The starting design was a 117-residue nanobody directed at a BMC domain-containing protein from Bacillaceae. All structures and binding outcomes described here came from computation rather than experiment.

Target sequence: MKRSLGLIEVIGTVTAMIAIDAMSKHAFVEVIKVEEAGSGLLTIMIEGDLASVQAALEVGATQASHHGEVVTMKSIPKPDDKMYGKLIPDKEGDSA

Starting nanobody sequence: QVQLQESGGGLVQPGGSLRLSCAASGSITSKNLVGWYRQAPGKQREPVAISVTSDNTIYAEPVKGRFTISRDNAQNKVYLQMNSLKPEDTAVYYCWLNDQPTRSDSWGQGTQVTVSS

Co-folded model of the target and the binder:
Amino acid sequence: MKRSLGLIEVIGTVTAMIAIDAMSKHAFVEVIKVEEAGSGLLTIMIEGDLASVQAALEVGATQASHHGEVVTMKSIPKPDDKMYGKLIPDKEGDSA
Amino acid sequence: QVQLQESGGGLVQPGGSLRLSCAASGSITSKNLVGWYRQAPGKQREPVAISVTSDNTIYAEPVKGRFTISRDNAQNKVYLQMNSLKPEDTAVYYCWLNDQPTRSDSWGQGTQVTVSS
């Protein structure tokens, strides 16, 4: 089942970790990836149903903004397979 | 609910190394976030390292390059390798696991790390 994606971009690693912590406790969303895009910008990706993704992004941004800068937030309702692959190219990379 | 128990803390001189271990009472899966937090005297608990997957990790800036989080799925353990320790790393270190499907947090009891000459 394909779920909606959420993205939040922040400046600084502790700010990102605060966002991850806040979002991991909210609604039925799953933190699926954190990626450093350069210049101190970090992108955290979550997935869940659209309402849950939007609510989690708000909570994550609120908590992160107490520590640092939130640059962008987006939700992507049910991305198609090609878009999903571009956003999450390293799907769950457990090389167990 | 998964129970967590840390070990490996202690007294170490500046520049030394410690390896913290966290034993989980249940399976650690790809749906689990795992991490380490720390709390210094008089301060709030703060994140140190978070592992989203075995290959996707993030570190607080003061520890980046010095600390390494890892998982051992076969033994249900999480580790924190701490190198080049400094007095400001003195804190109680807590293992953390979030089971994302159930949105439940588990915390260990903490292990003291003291970096002093």

With residues numbered sequentially along each chain, the nanobody lay across a target helix (T13 to K25), the following loop (H26 to V29) and the adjoining strand region (E30 to E36). CDR2 and nearby framework residues covered the early helix and part of the strand, CDR1 met the start of the strand, and CDR3 reached the helix end, loop and strand. Each mutant was made from, and compared with, the best design up to that point, termed the parent sequence.

## Mutant 1: N56T

N56T made predicted binding much weaker. In the parent sequence, this CDR2 asparagine lay against target K33 and V34 and hydrogen-bonded to the V34 backbone. The mutant could not be placed reliably on the target. Threonine is polar too, but it is shorter and branches near the main chain, so it probably could not reproduce the amide's bonding geometry.

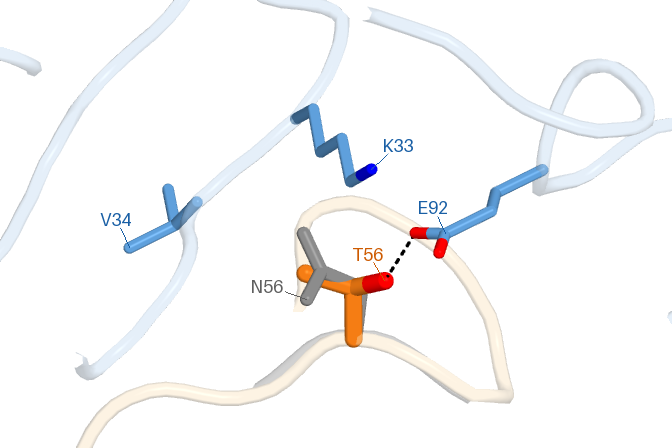
N56T beside target K33, V34 and E92, with the old side chain in gray, the new one in orange and target residues in blue. Only one of the repeated predictions is pictured each time, with dashes for its possible hydrogen bonds; the text goes by what most predictions agree on, which may be fewer bonds.

## Mutant 2: I58E

The I58E mutant came out behind in the prediction. I58, in CDR2, had sat among target T13, M17, V34 and L42, a largely nonpolar patch between helix and strands. With glutamate, no dependable binding mode emerged, plausibly because burying a carboxylate there would cost hydration without supplying a charged partner.

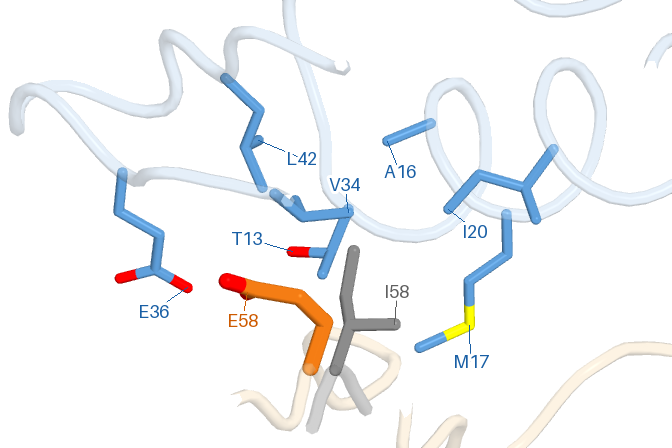
I58E with target T13, M17, V34, L42 and their neighbors.

## Mutant 3: R103S

With R103S, the modelled interaction became far weaker. The CDR3 arginine had rested against H26 and A27 in the target loop, whereas the serine mutant's position on the target was uncertain. Serine removed both length and positive charge, and either loss could have mattered.

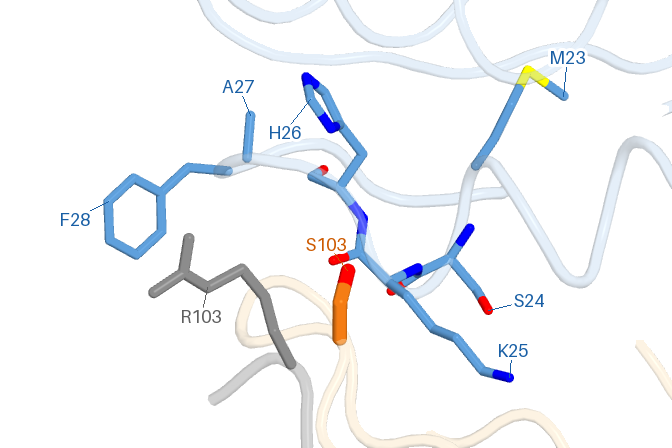
R103S, overlaid on the parent's pose, beside target M23 to F28.

## Mutant 4: K31V

K31V left predicted binding about the same, and the parent sequence was kept. The CDR1 lysine had lain against target E30 and formed a salt bridge with it, while valine only grazed that residue. The salt bridge thus seemed dispensable, as ion pairs often are when water competes for both charges.

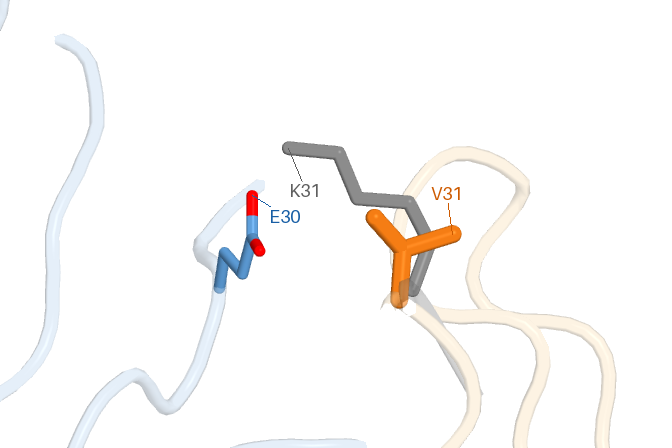
K31V opposite target E30.

## Mutant 5: Q100N

Predicted binding was much weaker for Q100N. Q100, in CDR3, had contacted target E30 and V31 and hydrogen-bonded to the V31 backbone. The mutant gave no trustworthy model of the complex. Asparagine keeps the amide but is one methylene shorter, suggesting that the group had to reach a precise spot on the strand.

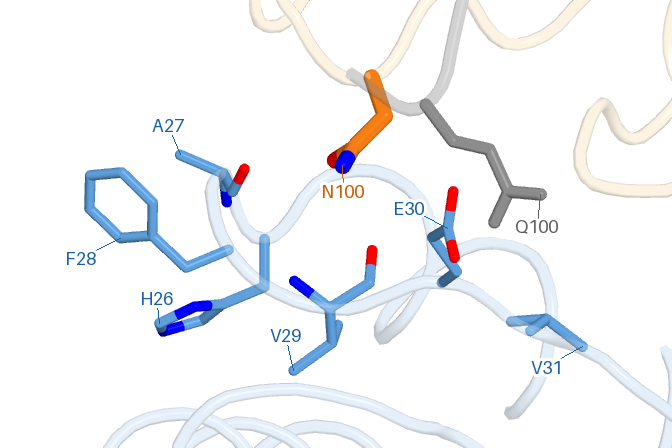
Q100N beside target H26 to V31.

## Mutant 6: V52I

V52I came out ahead in the prediction and became the parent sequence. The CDR2 valine had touched target V31 and I32. Isoleucine kept those contacts and also reached I20 on the target helix. Its extra carbon probably filled nonpolar space between helix and strand while preserving valine's branched shape.

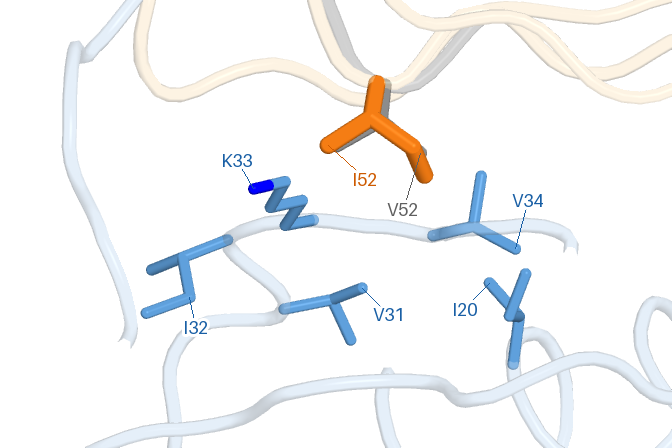
V52I with target I20 and V31 to V34.

## Mutant 7: N98F/Q100P

The modelled interaction weakened sharply with N98F/Q100P. In the parent's CDR3, N98 had only brushed target S24 and K25, while Q100 met E30 and V31 and bonded to the V31 backbone. No reliable placement was found for the mutant. Proline cannot supply that side-chain hydrogen bond and constrains the loop, but its effect could not be separated from that of the bulky phenylalanine.

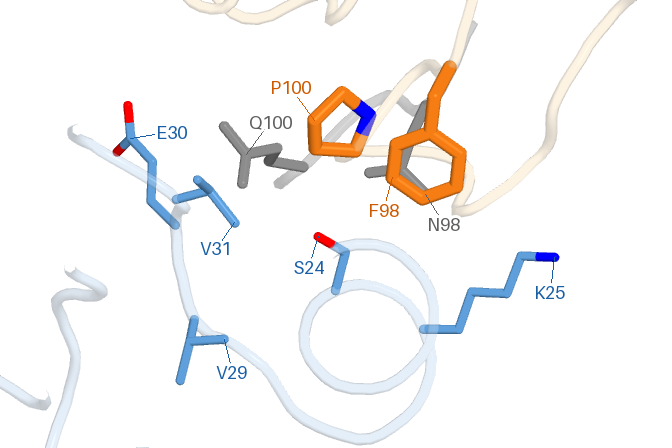
N98F/Q100P near target S24, K25 and V29 to V31.

## Mutant 8: I52V/N56S

I52V/N56S fell far behind in the prediction. I52 had contacted target I20, V31 and I32, and N56 had lain along K33 and V34, bonding to the latter's backbone. The mutant's binding mode was unresolved. Because valine at position 52 had been accommodated in the starting design, serine was the likelier main cause, perhaps being too short to make the hydrogen bond.

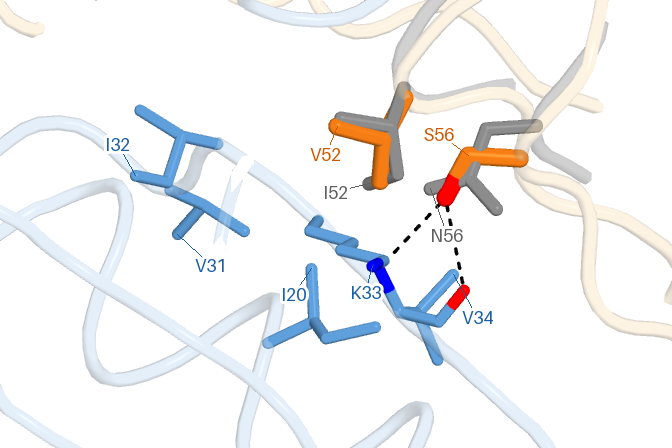
I52V/N56S with target I20 and V31 to V34.

## Mutant 9: T53S

For T53S, predicted binding was weaker. This CDR2 threonine had touched target E92 in the starting design, but it made no persistent target contact in the current parent sequence, and neither did serine. The contacts therefore did not explain the result.

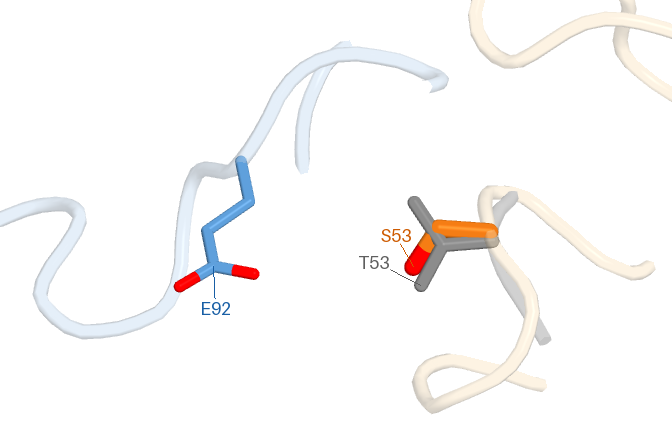
T53S shown with target E92.

## Mutant 10: K31R/N98I

K31R/N98I strengthened the modelled interaction, and both substitutions were carried forward. In CDR1, arginine preserved the salt bridge to target E30, although it approached the similarly charged target R3. In CDR3, isoleucine settled against target S24 and K25, which asparagine had scarcely reached. Binder D105 also lost its proximity to the acidic target D21. Closer packing at the helix end and less repulsion may have helped, but neither substitution was tested alone.

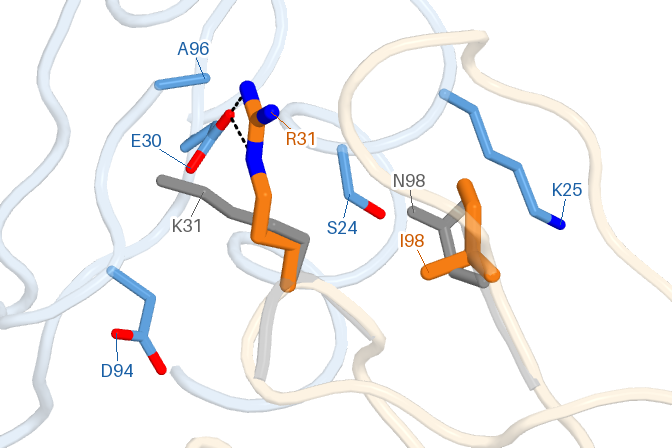
K31R/N98I with target S24, K25, E30, D94 and A96.

## Mutant 11: N56I

The N56I mutant had far weaker predicted binding. In place of the asparagine's contacts with target K33 and V34, including the backbone hydrogen bond, there was no well-defined interface. Isoleucine is similar in size but has no polar side-chain group. Together with the threonine and serine mutants, this suggested a need for both the amide and its reach.

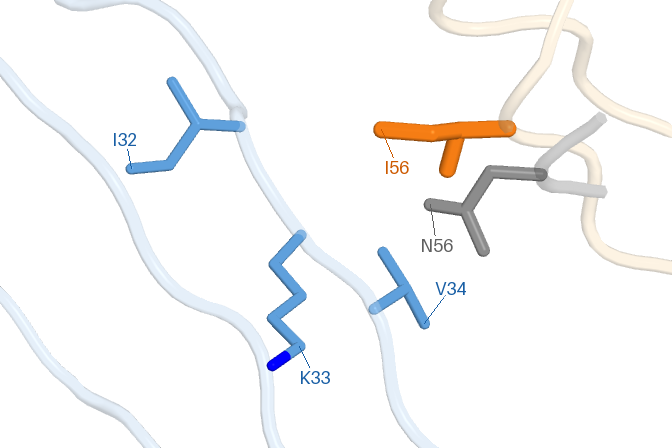
N56I beside target I32, K33 and V34.

## Mutant 12: R103K

With R103K, predicted binding was stronger, and this mutant became the parent sequence. Arginine had most recently lain against target A27 and F28. Lysine lay along K25, H26 and A27 and hydrogen-bonded to the backbone of S24, H26 and V29. Its compact ammonium group probably fitted among the carbonyls where the helix ends better than a broad guanidinium did. The gain came despite loss of the contact between binder L33 and target V31.

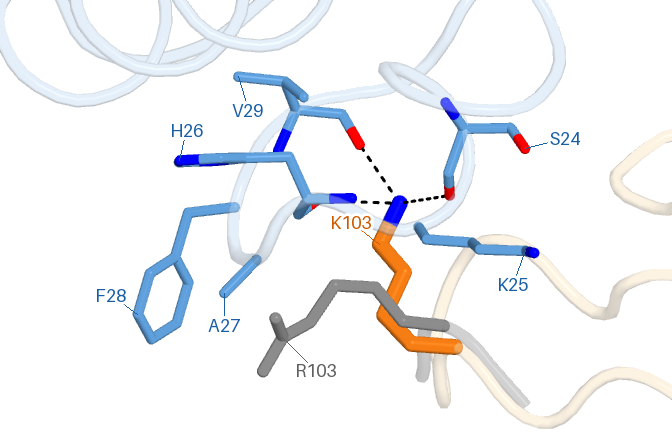
R103K with target S24 to V29.

## Mutant 13: I52V/P101D

I52V/P101D came out behind in the prediction. Valine retained target V31 and I32 but no longer reached I20. In CDR3, P101 had made only glancing contact with target E30, and aspartate made no lasting contact. The lost packing agreed with the earlier comparison of valine and isoleucine, although a more flexible loop or added negative charge near E30 might also have contributed.

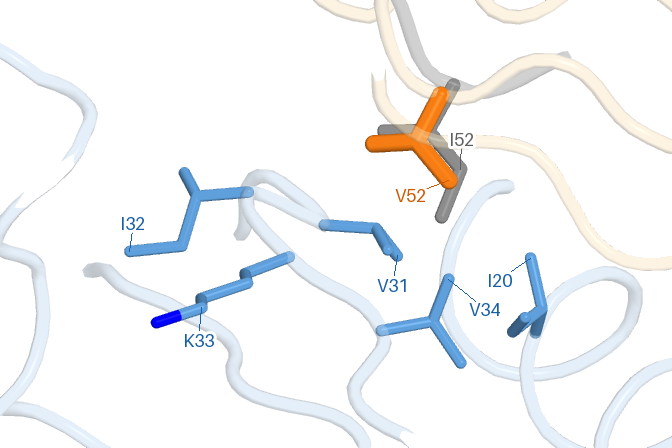
The I52V substitution with target I20 and V31 to V34.

## Mutant 14: Q100L

Q100L made the modelled interaction much weaker. Glutamine had rested against target E30 and bonded to the V31 backbone, whereas the leucine mutant could not be positioned with confidence. Leucine offers comparable bulk without hydrogen bonding. Since the shorter asparagine had also fared poorly, the site appeared to need an amide held at glutamine's length.

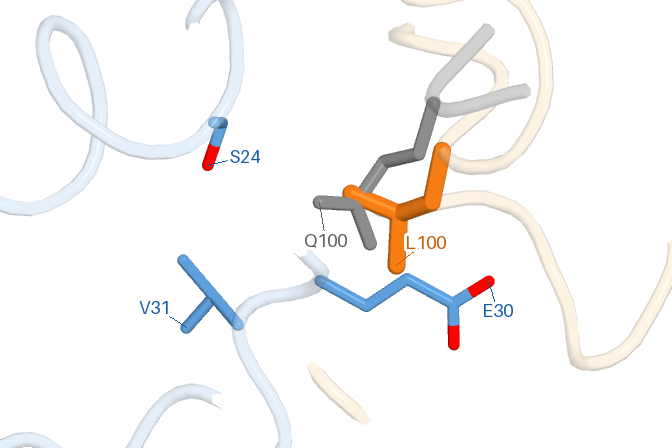
Q100L near target S24, E30 and V31.

## Mutant 15: I50S

Predicted binding weakened greatly with I50S. This CDR2 isoleucine had covered M17 and I20 on the target helix, while serine made only marginal contact with M17. A hydrogen bond present in the parent sequence, between framework Y37 and target D21, also disappeared. The small polar residue probably left the nonpolar helix face poorly covered and loosened the surrounding fit.

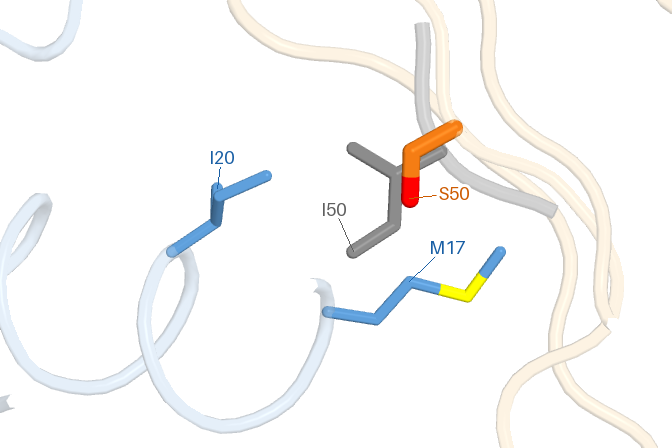
I50S opposite target M17 and I20.

## Mutant 16: K103E

The K103E mutant finished far behind in the prediction. Lysine had run along target K25 to A27 and bonded to the backbone of S24, H26 and V29, but glutamate yielded no reliable complex. A carboxylate cannot donate hydrogen bonds to carbonyls and would be disfavored at the partially negative end of a helix. The results for serine, arginine and lysine were also consistent with a preference for a long, positive side chain.

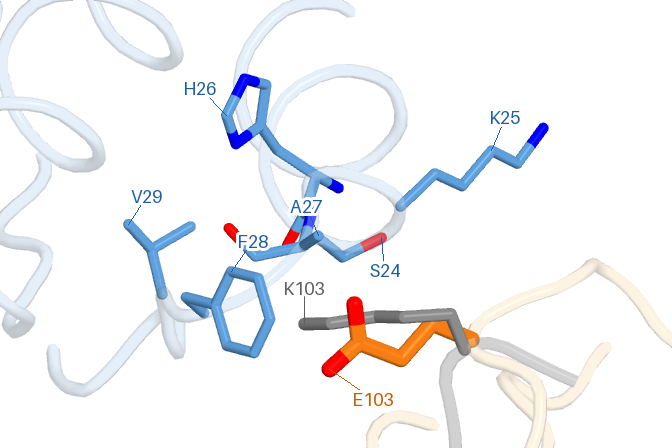
K103E, overlaid on the parent's pose, beside target S24 to V29.

## Mutant 17: I58L

With I58L, the modelled interaction was far weaker. Leucine kept the contacts with target M17, V34 and L42 but lost T13, while binder L33 regained contact with target V31. These modest changes did not fully explain so large an effect. Because leucine differs from isoleucine only in branching, the patch seemed to select for shape as well as nonpolar character.

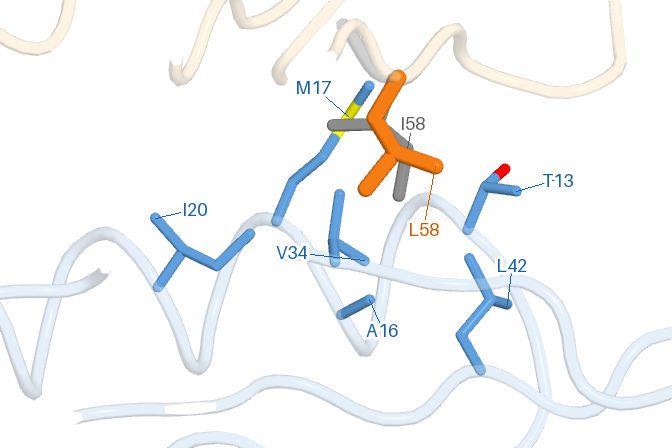
I58L with target T13, M17, V34, L42 and their neighbors.

## Mutant 18: I98F

I98F gave weaker predicted binding. Phenylalanine contacted target S24 and K25, as isoleucine had, but other contacts shifted. Binder K103 lost its bond to the target H26 backbone and its contact with K25, gaining a bond to the A27 backbone and contact with F28. Binder I50 also parted from target I20. The larger ring may have nudged these residues out of their favored positions.

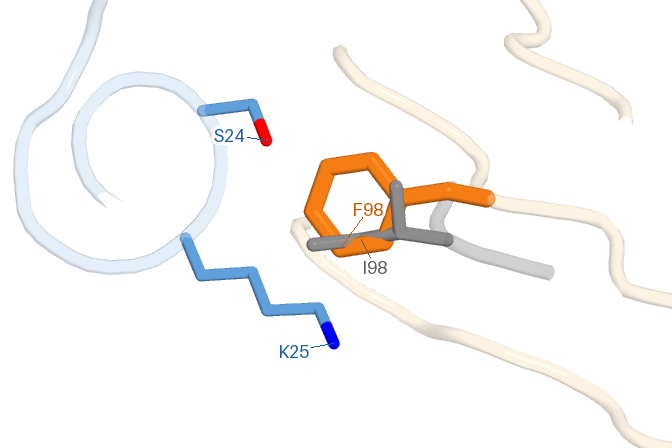
I98F beside target S24 and K25.

## Final design and preferences of the target

The best design carried K31R/V52I/N98I/R103K. Its predicted binding was much stronger than that of the starting design, and its interface was modelled with confidence.

Final nanobody sequence: QVQLQESGGGLVQPGGSLRLSCAASGSITSRNLVGWYRQAPGKQREPVAISITSDNTIYAEPVKGRFTISRDNAQNKVYLQMNSLKPEDTAVYYCWLIDQPTKSDSWGQGTQVTVSS

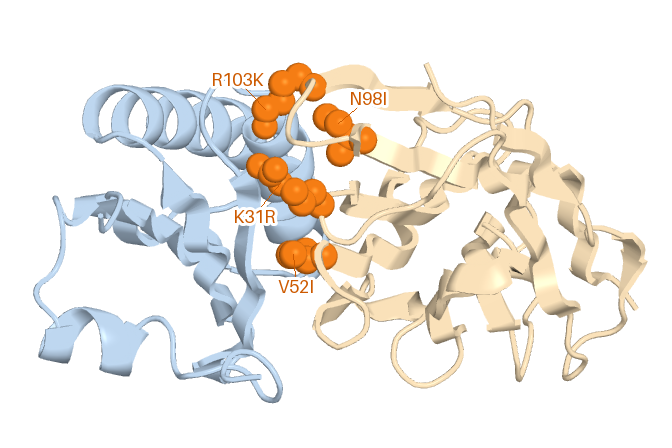
The whole final complex, with the target in pale blue, the nanobody in pale orange and side chains that differ from the start as orange spheres.

The predictions favored a closely fitted nonpolar center, with isoleucine at binder positions 50, 52 and 58 covering target M17, I20, V31, I32, V34 and L42. Around it, they favored side chains able to hydrogen-bond to the target backbone: N56 to V34, Q100 to V31, and K103 to the helix end and loop. Isoleucine at position 98 suited target S24 and K25 better than phenylalanine, although its advantage over asparagine was seen only alongside K31R. Position 31 appeared tolerant. Binder Y37, P47, Y59, E61 and K64 also contacted the target but were never varied.

The changes to avoid, according to the predictions, were shortening or removing the amides at positions 56 and 100, placing a small or acidic residue at 103, and introducing polarity at 50 or 58. Even conservative changes such as I58L and T53S were unfavorable, so the models rewarded exact length and branching as well as the appropriate chemistry.